Scientist: Which surface does this nanobody cover on its target, the DUF6968 domain-containing protein from Blastococcus saxobsidens?

The target sequence: MTMVQQLGQVVAERRLEAVAADGTRTPVTVLIGAPVPDPAGGGDWFCPHRVDGLGEDSAGGAFGVDSLQALLLSVHALRLGLDQRAEEASVRLEWLGLPDTGLTVPPPFLGLRPRG

The starting binder: EVQLVESGGGLVQPGGSLRLSCAASGRTSRIAAMAWFRQAPGQEREFVAGIIWSSGSTLYADSVRGRFTNSRDNSKNTLYLQMNSLRAEDTAVYYCAAAYSFDTNILGSEEGYFYWGQGTLVTVSS

Folding the sequences together gives this model.
């Protein structure tokens, strides 16, 4: 059982389509909430997200050292979640008719480089 | 960055119990999710249990549900795995993993975690 973080004020949206092998197209909506300071995290920021319409809706978020890092990490996590669900449902995701969601964040910008 | 150190592995008889610990150090305030994975000889690493750090909500692999319990101690930045009713097929190296982000669809996916421990061996044998 997973507890879902509140989305808060939505600051960005992307509408995608899930395309099945038979050509059926289903809308998928990506929502990004405003990064907010997390006083409990010692000056860190948290950026929530939500994805609707690809089977069971998903939610998540990310901590970052500033609002931009939190946002970028949140987008990265939601992209991984989308990829996982699309694989499970045997669909491909399209944006504007293209087979690229435009949600990839290059690794150097995530601050997740390598384990010690 | 985050460092993870597992402990608590060992040799145990079928039906027995073990408790694994994973101590996190470094920038632990940003940990959003942690999980246990395991790898038996000759097999791919598989998900065991994952936890959303802020809430304590846990997802379990079907093979361990009802037998294993994930829990955390925020004051020690430590994740625990209580393993009961152990079986020979639970024999594996158990790894602790952590990430600064989560999504409900990737809590059980290796790709959702970027910091990994060195592992602790659990052997279930008579």
């Amino acid at each position: 059982m997973t507890m879902v973080q509140q989305l808060g004020q939505v600051v960005a949206e992307r509408r995608l389509e899930a395309v099945a092998a038979d050509g059926t197209r289903t809308p998928v909506t990506v929502l990004i909430g405003a990064p907010v300071p997390d006083p409990a995290g010692g000056g860190d920021w948290f950026c929530p997200h939500r994805v609707d319409g690809l089977g069971e809706d998903s939610a998540g978020g990310a901590f970052g050292v500033d609002s931009l890092q939190a946002l970028l990490l949140s987008v990265h996590a939601l992209r991984l979640g989308l990829d996982q669900r699309a694989e499970e449902a045997s669909v491909r995701l399209e944006w504007l008719g293209l087979p690229d969601t435009g949600l990839t964040v290059p690794p150097p910008f995530l601050g997740l480089r390598p384990r010690g | 960055e985050v460092q993870l150190v597992e402990s608590g592995g060992g040799l145990v008889q079928p039906g027995g119990s073990l408790r694994l610990s994973c101590a996190a150090s470094g920038r632990t305030s940003r940990i959003a999710a942690m999980a246990w994975f395991r790898q038996a000889p000759g097999q791919e690493r598989e998900f065991v249990a994952g936890i959303i750090w802020s809430s304590g909500s846990t997802l379990y692999a079907d093979s361990v549900r009802g037998r294993f319990t994930n829990s955390r101690d925020n004051s020690k930045n430590t994740l625990y795995l209580q393993m009961n009713s152990l079986r020979a097929e639970d024999t594996a190296v158990y790894y602790c993993a952590a990430a600064y982000s989560f999504d409900t669809n990737i809590l059980g996916s290796e790709e959702g975690y970027f910091y990994w421990g060195q592992g602790t061996l659990v052997t279930v044998s008579s």

Colleague: It covers an exposed strand, a neighbouring helix and nearby loops. Binder CDR3 pairs with the strand's backbone between target A59 and F63 and reaches the helix at A77 and L80. CDR1 meets target D44 and F63, while CDR2 sits near the target's N-terminus. Numbering is sequential along each chain, with no antibody scheme. All structures and binding effects here are computed, not measured.

Scientist: Weaker or stronger: the binder with Y100F in CDR3?

Colleague: Weaker, by prediction. Binder Y100 makes a backbone hydrogen bond with target F63. Phenylalanine could make that too, so the contact doesn't explain the cost of removing the hydroxyl, and the variant has no reliable pose to inspect.

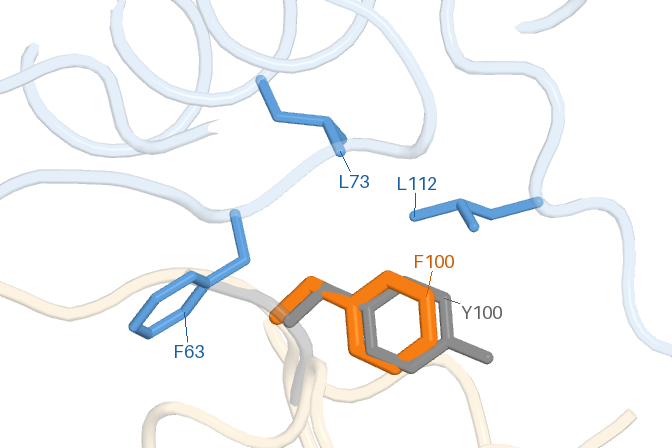
Y100F near target F63, L73 and L112, with the old side chain gray, the new one orange and target residues blue. Throughout, dashed lines are the polar contacts of just the one model drawn; the text goes by what most predictions agree on, which may be fewer bonds.

Scientist: What affinity change is expected for D103E, also in CDR3?

Colleague: A large decrease. Binder D103 hydrogen-bonds to target H49 and S58, and with glutamate the binder can't be placed confidently. The extra methylene may be hard to accommodate in this starting arrangement.

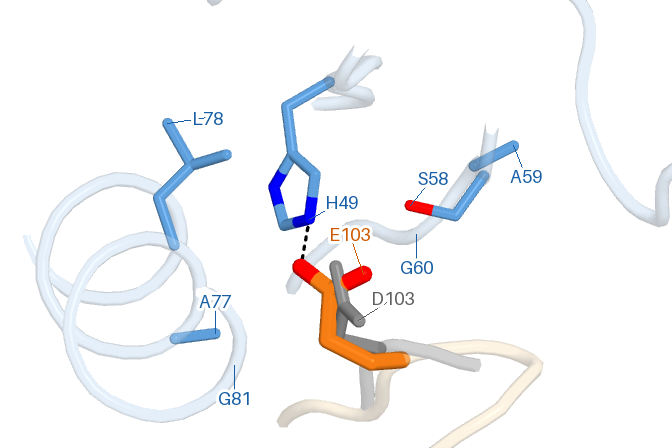
D103E with target H49, S58, A59 and G60.

Scientist: Is binding diminished with F114L, late in CDR3?

Colleague: Yes, sharply, in the prediction. Binder F114 rests against target H76 and L112. No dependable pose emerges with leucine, so I can only infer that this version of the binder relies on the larger ring.

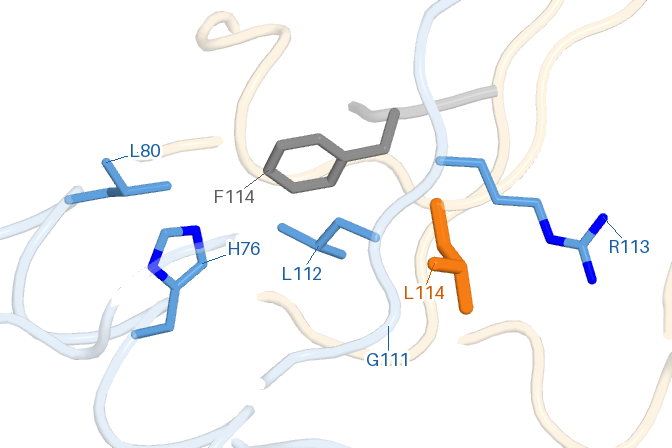
F114L with target H76, L80 and L112.

Scientist: How does S54R in CDR2 compare with the reference, our best design so far?

Colleague: It far outperforms it in predicted affinity. Binder S54 hydrogen-bonds to target Q5; arginine instead lies against target V4 and F63 and forms a salt bridge with D38. Its long stem and charged tip seem well suited to a greasy patch beside an acid. Binder R27 loses its salt bridge to target D44, but binder R30 and F102 pack more extensively along the strand. This becomes the reference.

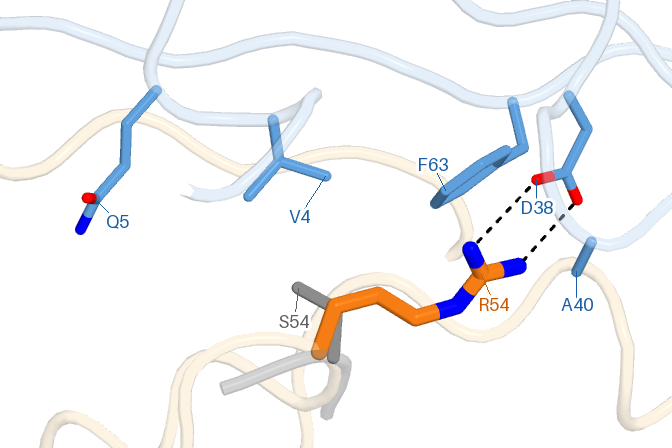
S54R with target V4, Q5, D38 and F63.

Scientist: Does S29W in CDR1 do anything to binding?

Colleague: Yes, it's predicted to weaken it greatly. The hydrogen bond to target D44 survives, but binder R30 comes away from target F63 and G64, and binder F102 packs less against G61. The bulky indole probably disturbs how its neighbours sit.

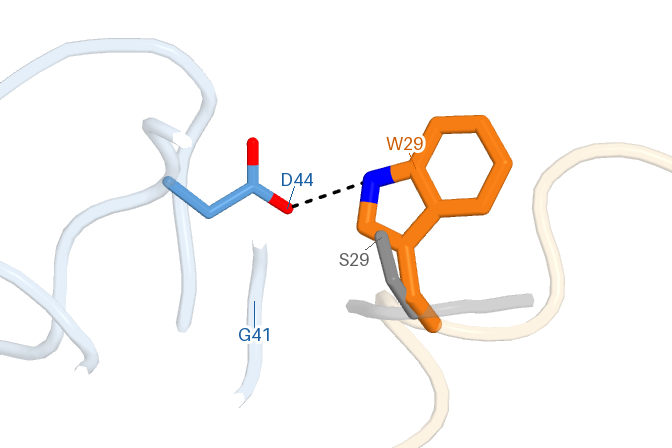
S29W with target G41 and D44.

Scientist: Would D103E hurt now that the binder carries R54?

Colleague: No, the prediction shows no real effect. Here either acid hydrogen-bonds to target H49 and packs against it. Binder I106 shifts from target A77 toward Q84 and R85, while binder N105 loses its bond to target S58. Tolerance of the longer acid apparently depends on the rest of the binder. The reference keeps D103.

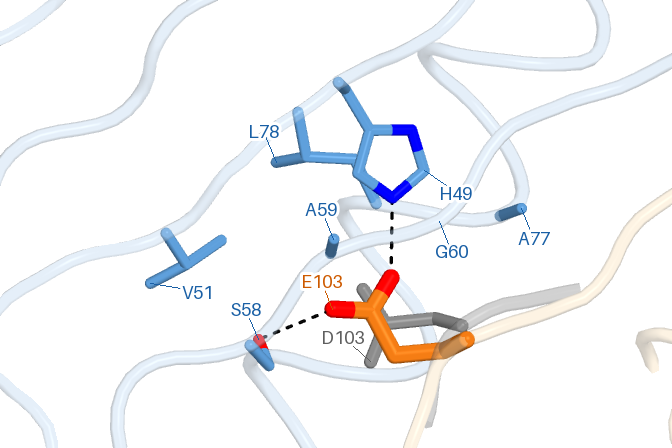
D103E with target H49, V51, S58 and A77.

Scientist: Weaker or stronger with R30L in CDR1 and D103A together?

Colleague: Much weaker, as modelled. Leucine keeps some of binder R30's packing but loses target V65 and the salt bridge to D44. Alanine can't hydrogen-bond to target H49 and only grazes its surroundings. Either loss could matter, and the pair doesn't separate them.

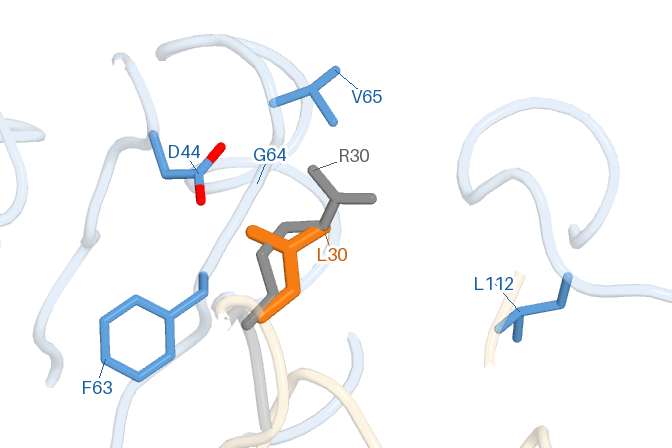
R30L with target D44, F63, G64 and V65.

Scientist: What change is expected from G112A plus F114L in CDR3?

Colleague: An increase in predicted affinity. Binder residue 112 only brushes target L80 either way, while residue 114 moves from target L73 and H76 to L112. Binder T104 now packs against target A59, binder N105 bonds to the backbone of target E56 and D57, and binder D103 trades target H49 for S58. The loop seems to settle differently, perhaps because alanine restricts its flexibility. F114L alone fared badly earlier, but both R54 and A112 are new since then, so neither swap gets sole credit. Both enter the reference.

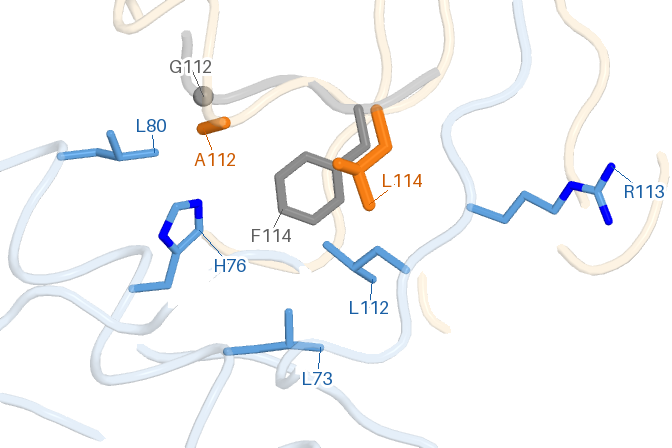
F114L and G112A with target L73, H76, L80 and L112.

Scientist: Is binding diminished by R30K with D103E?

Colleague: Yes, it's computed to drop. Lysine keeps binder R30's packing but, despite its charge, loses the salt bridge to target D44. Binder E103 bonds to target H49 instead of S58, and binder N105 lets go of target E56. The missing bridge is a plausible cause, but D103E has varied with context and could contribute.

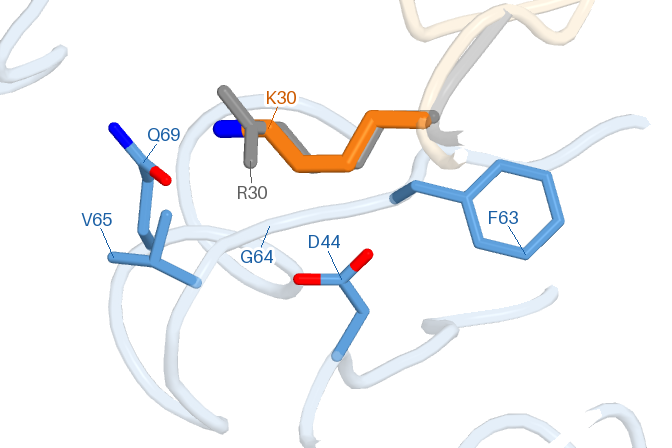
R30K with target D44, F63, G64 and V65.

Scientist: How does going back with R54S compare with the reference?

Colleague: It falls far short in the prediction, with no trustworthy pose. Serine can neither span target V4 and F63 nor pair its charge with D38, having none. The arginine appears important even with the altered CDR3.

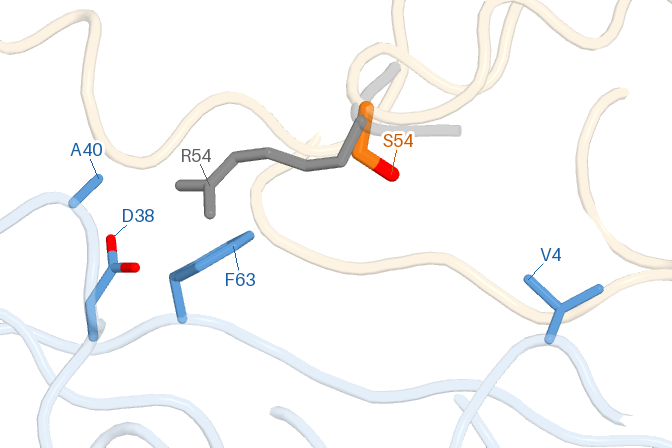
R54S with target V4, D38, A40 and F63.

Scientist: Does N105Y in CDR3 do anything?

Colleague: Yes, it weakens predicted binding. Tyrosine keeps the bond to target E56's backbone, loses the one to D57 and adds packing along the helix at G81, Q84, R85 and E88. Meanwhile binder T104 loses its hydrogen bonds to target A59. The new helix contact seems to come at the expense of strand pairing.

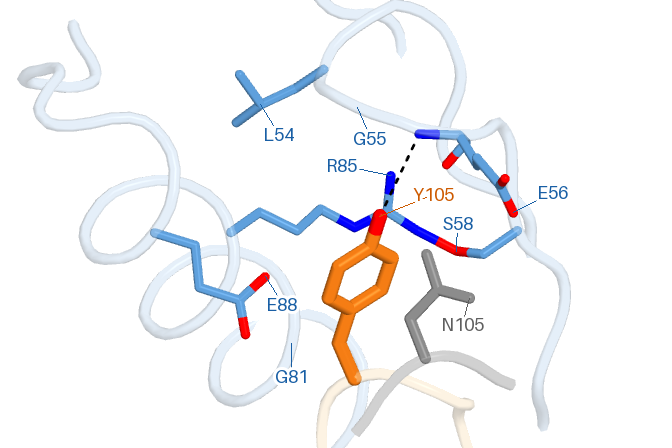
N105Y with target E56, S58, G81, R85 and E88, with the old binder laid onto the new pose.

Scientist: Would F102Y in CDR3 hurt?

Colleague: No, little change is predicted. Both rings lie against target V4, F46 and G60, and the backbone bond to G61 holds. The hydroxyl seems to fit without adding anything, so the reference keeps F102.

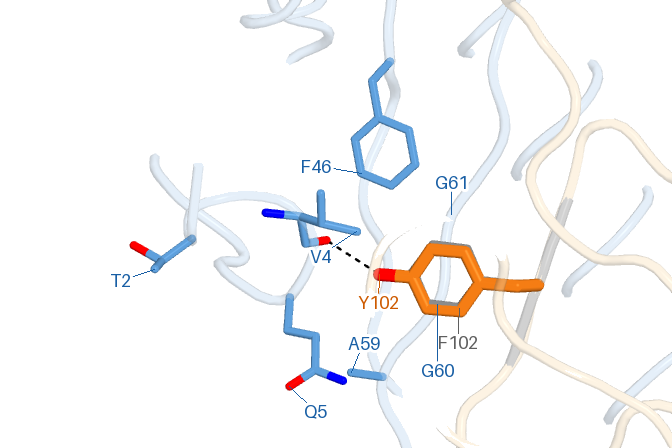
F102Y with target V4, F46, G60 and G61.

Scientist: Weaker or stronger with S101D and G108A, both in CDR3?

Colleague: Far weaker, by prediction, and without a credible pose. In the reference, binder S101 sits against target A62, and binder G108 scarcely reaches target Q84. A charge pressed against the strand could be costly, or alanine could strain the loop; the pair leaves that open.

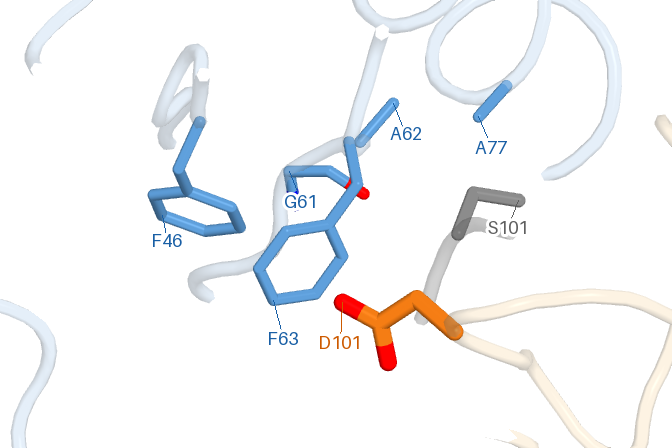
S101D with target F46, G61, A62 and F63.

Scientist: What is the expected change for F102L with D103N?

Colleague: A large decrease, with a shifted pose. Binder L102 keeps target F46 and the G61 backbone bond but exchanges V4 and G60 for F63. Binder N103 bonds to target H49 and G61 instead of S58. Binder S101 leaves target A62, and binder T104 loses its bonds to target A59. Removing the flat ring, the charge or both may unseat the loop.

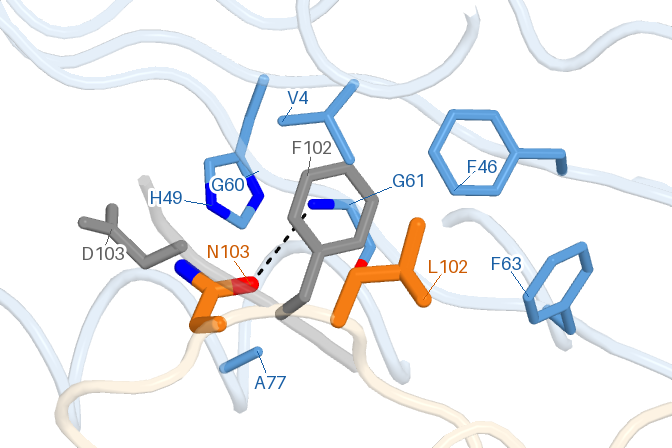
F102L and D103N with target V4, F46, H49, G60 and G61.

Scientist: Is binding diminished with R54D?

Colleague: Yes, the predicted loss is large, and no convincing pose remains. Aspartate gives up the arginine's packing on target V4 and F63 and would put a negative charge near D38. Repulsion may contribute, though neutral serine also fares badly, so losing arginine could be enough.

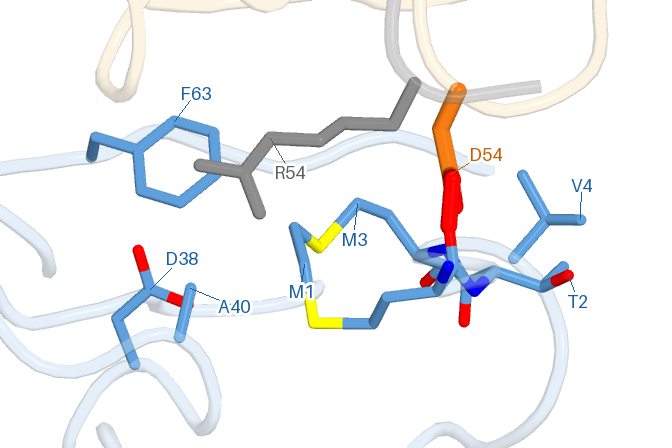
R54D with target V4, D38, A40 and F63.

Scientist: How does D103G compare with the reference?

Colleague: Its predicted affinity falls far short. Glycine loses the bond to target S58 and makes only glancing contact with A59 and G60. Binder T104 also loses its bonds and packing with target A59, and a new salt bridge from binder E111 to target R79 doesn't compensate. The aspartate probably helps hold this stretch against the strand, whereas glycine leaves it flexible.

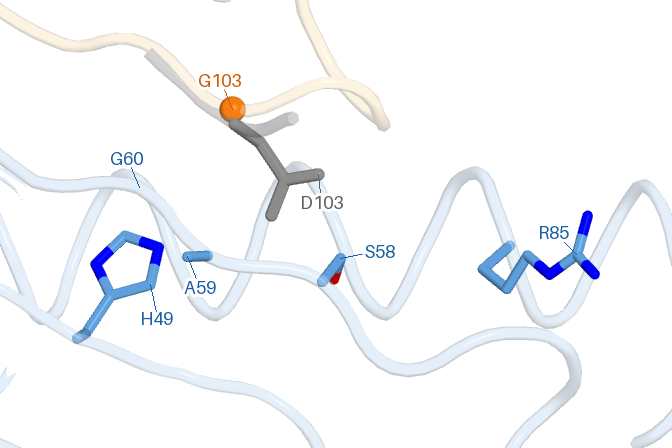
D103G with target H49, S58, A59 and G60.

Scientist: Which design comes out best overall?

Colleague: The one with S54R, G112A and F114L. It's predicted to bind far better than the start, with a confidently modelled interface.

Its sequence: EVQLVESGGGLVQPGGSLRLSCAASGRTSRIAAMAWFRQAPGQEREFVAGIIWRSGSTLYADSVRGRFTNSRDNSKNTLYLQMNSLRAEDTAVYYCAAAYSFDTNILGSEEAYLYWGQGTLVTVSS

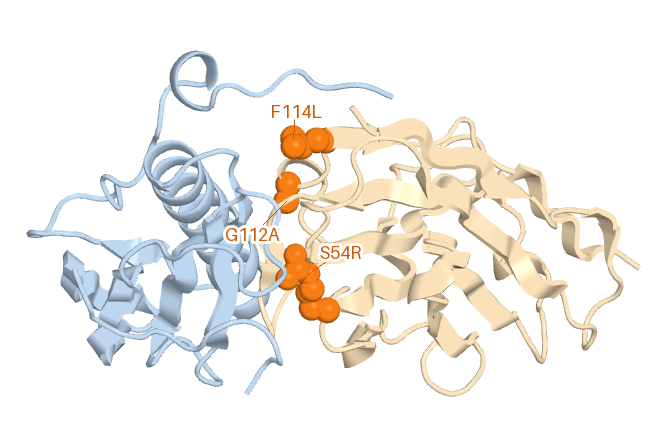
The final complex, target pale blue and binder pale orange, with the side chains of S54R, G112A and F114L as orange spheres.

Scientist: So what does this target want from a binder?

Colleague: The predictions favor a CDR3 whose backbone pairs with the target strand, through binder Y100, F102 and T104 to target F63, G61 and A59. Along it, they favor tyrosine at 100, an aromatic ring at 102 against target V4 and F46, aspartate at 103 near target S58 and H49, and a compact asparagine at 105.

Beside that, they favor arginine at binder 54, combining nonpolar packing with a salt bridge to target D38. Binder R30 plays a similar part at target D44, though it is never changed alone. Alanine at binder 112 and leucine at 114 are favored as a pair, with R54 present.

They disfavor serine or aspartate at binder 54, tryptophan at 29, glycine at 103, and added bulk that gains helix contact while loosening the strand pairing. Even conservative swaps such as D103E and F114L need judging afresh whenever the rest of the binder changes.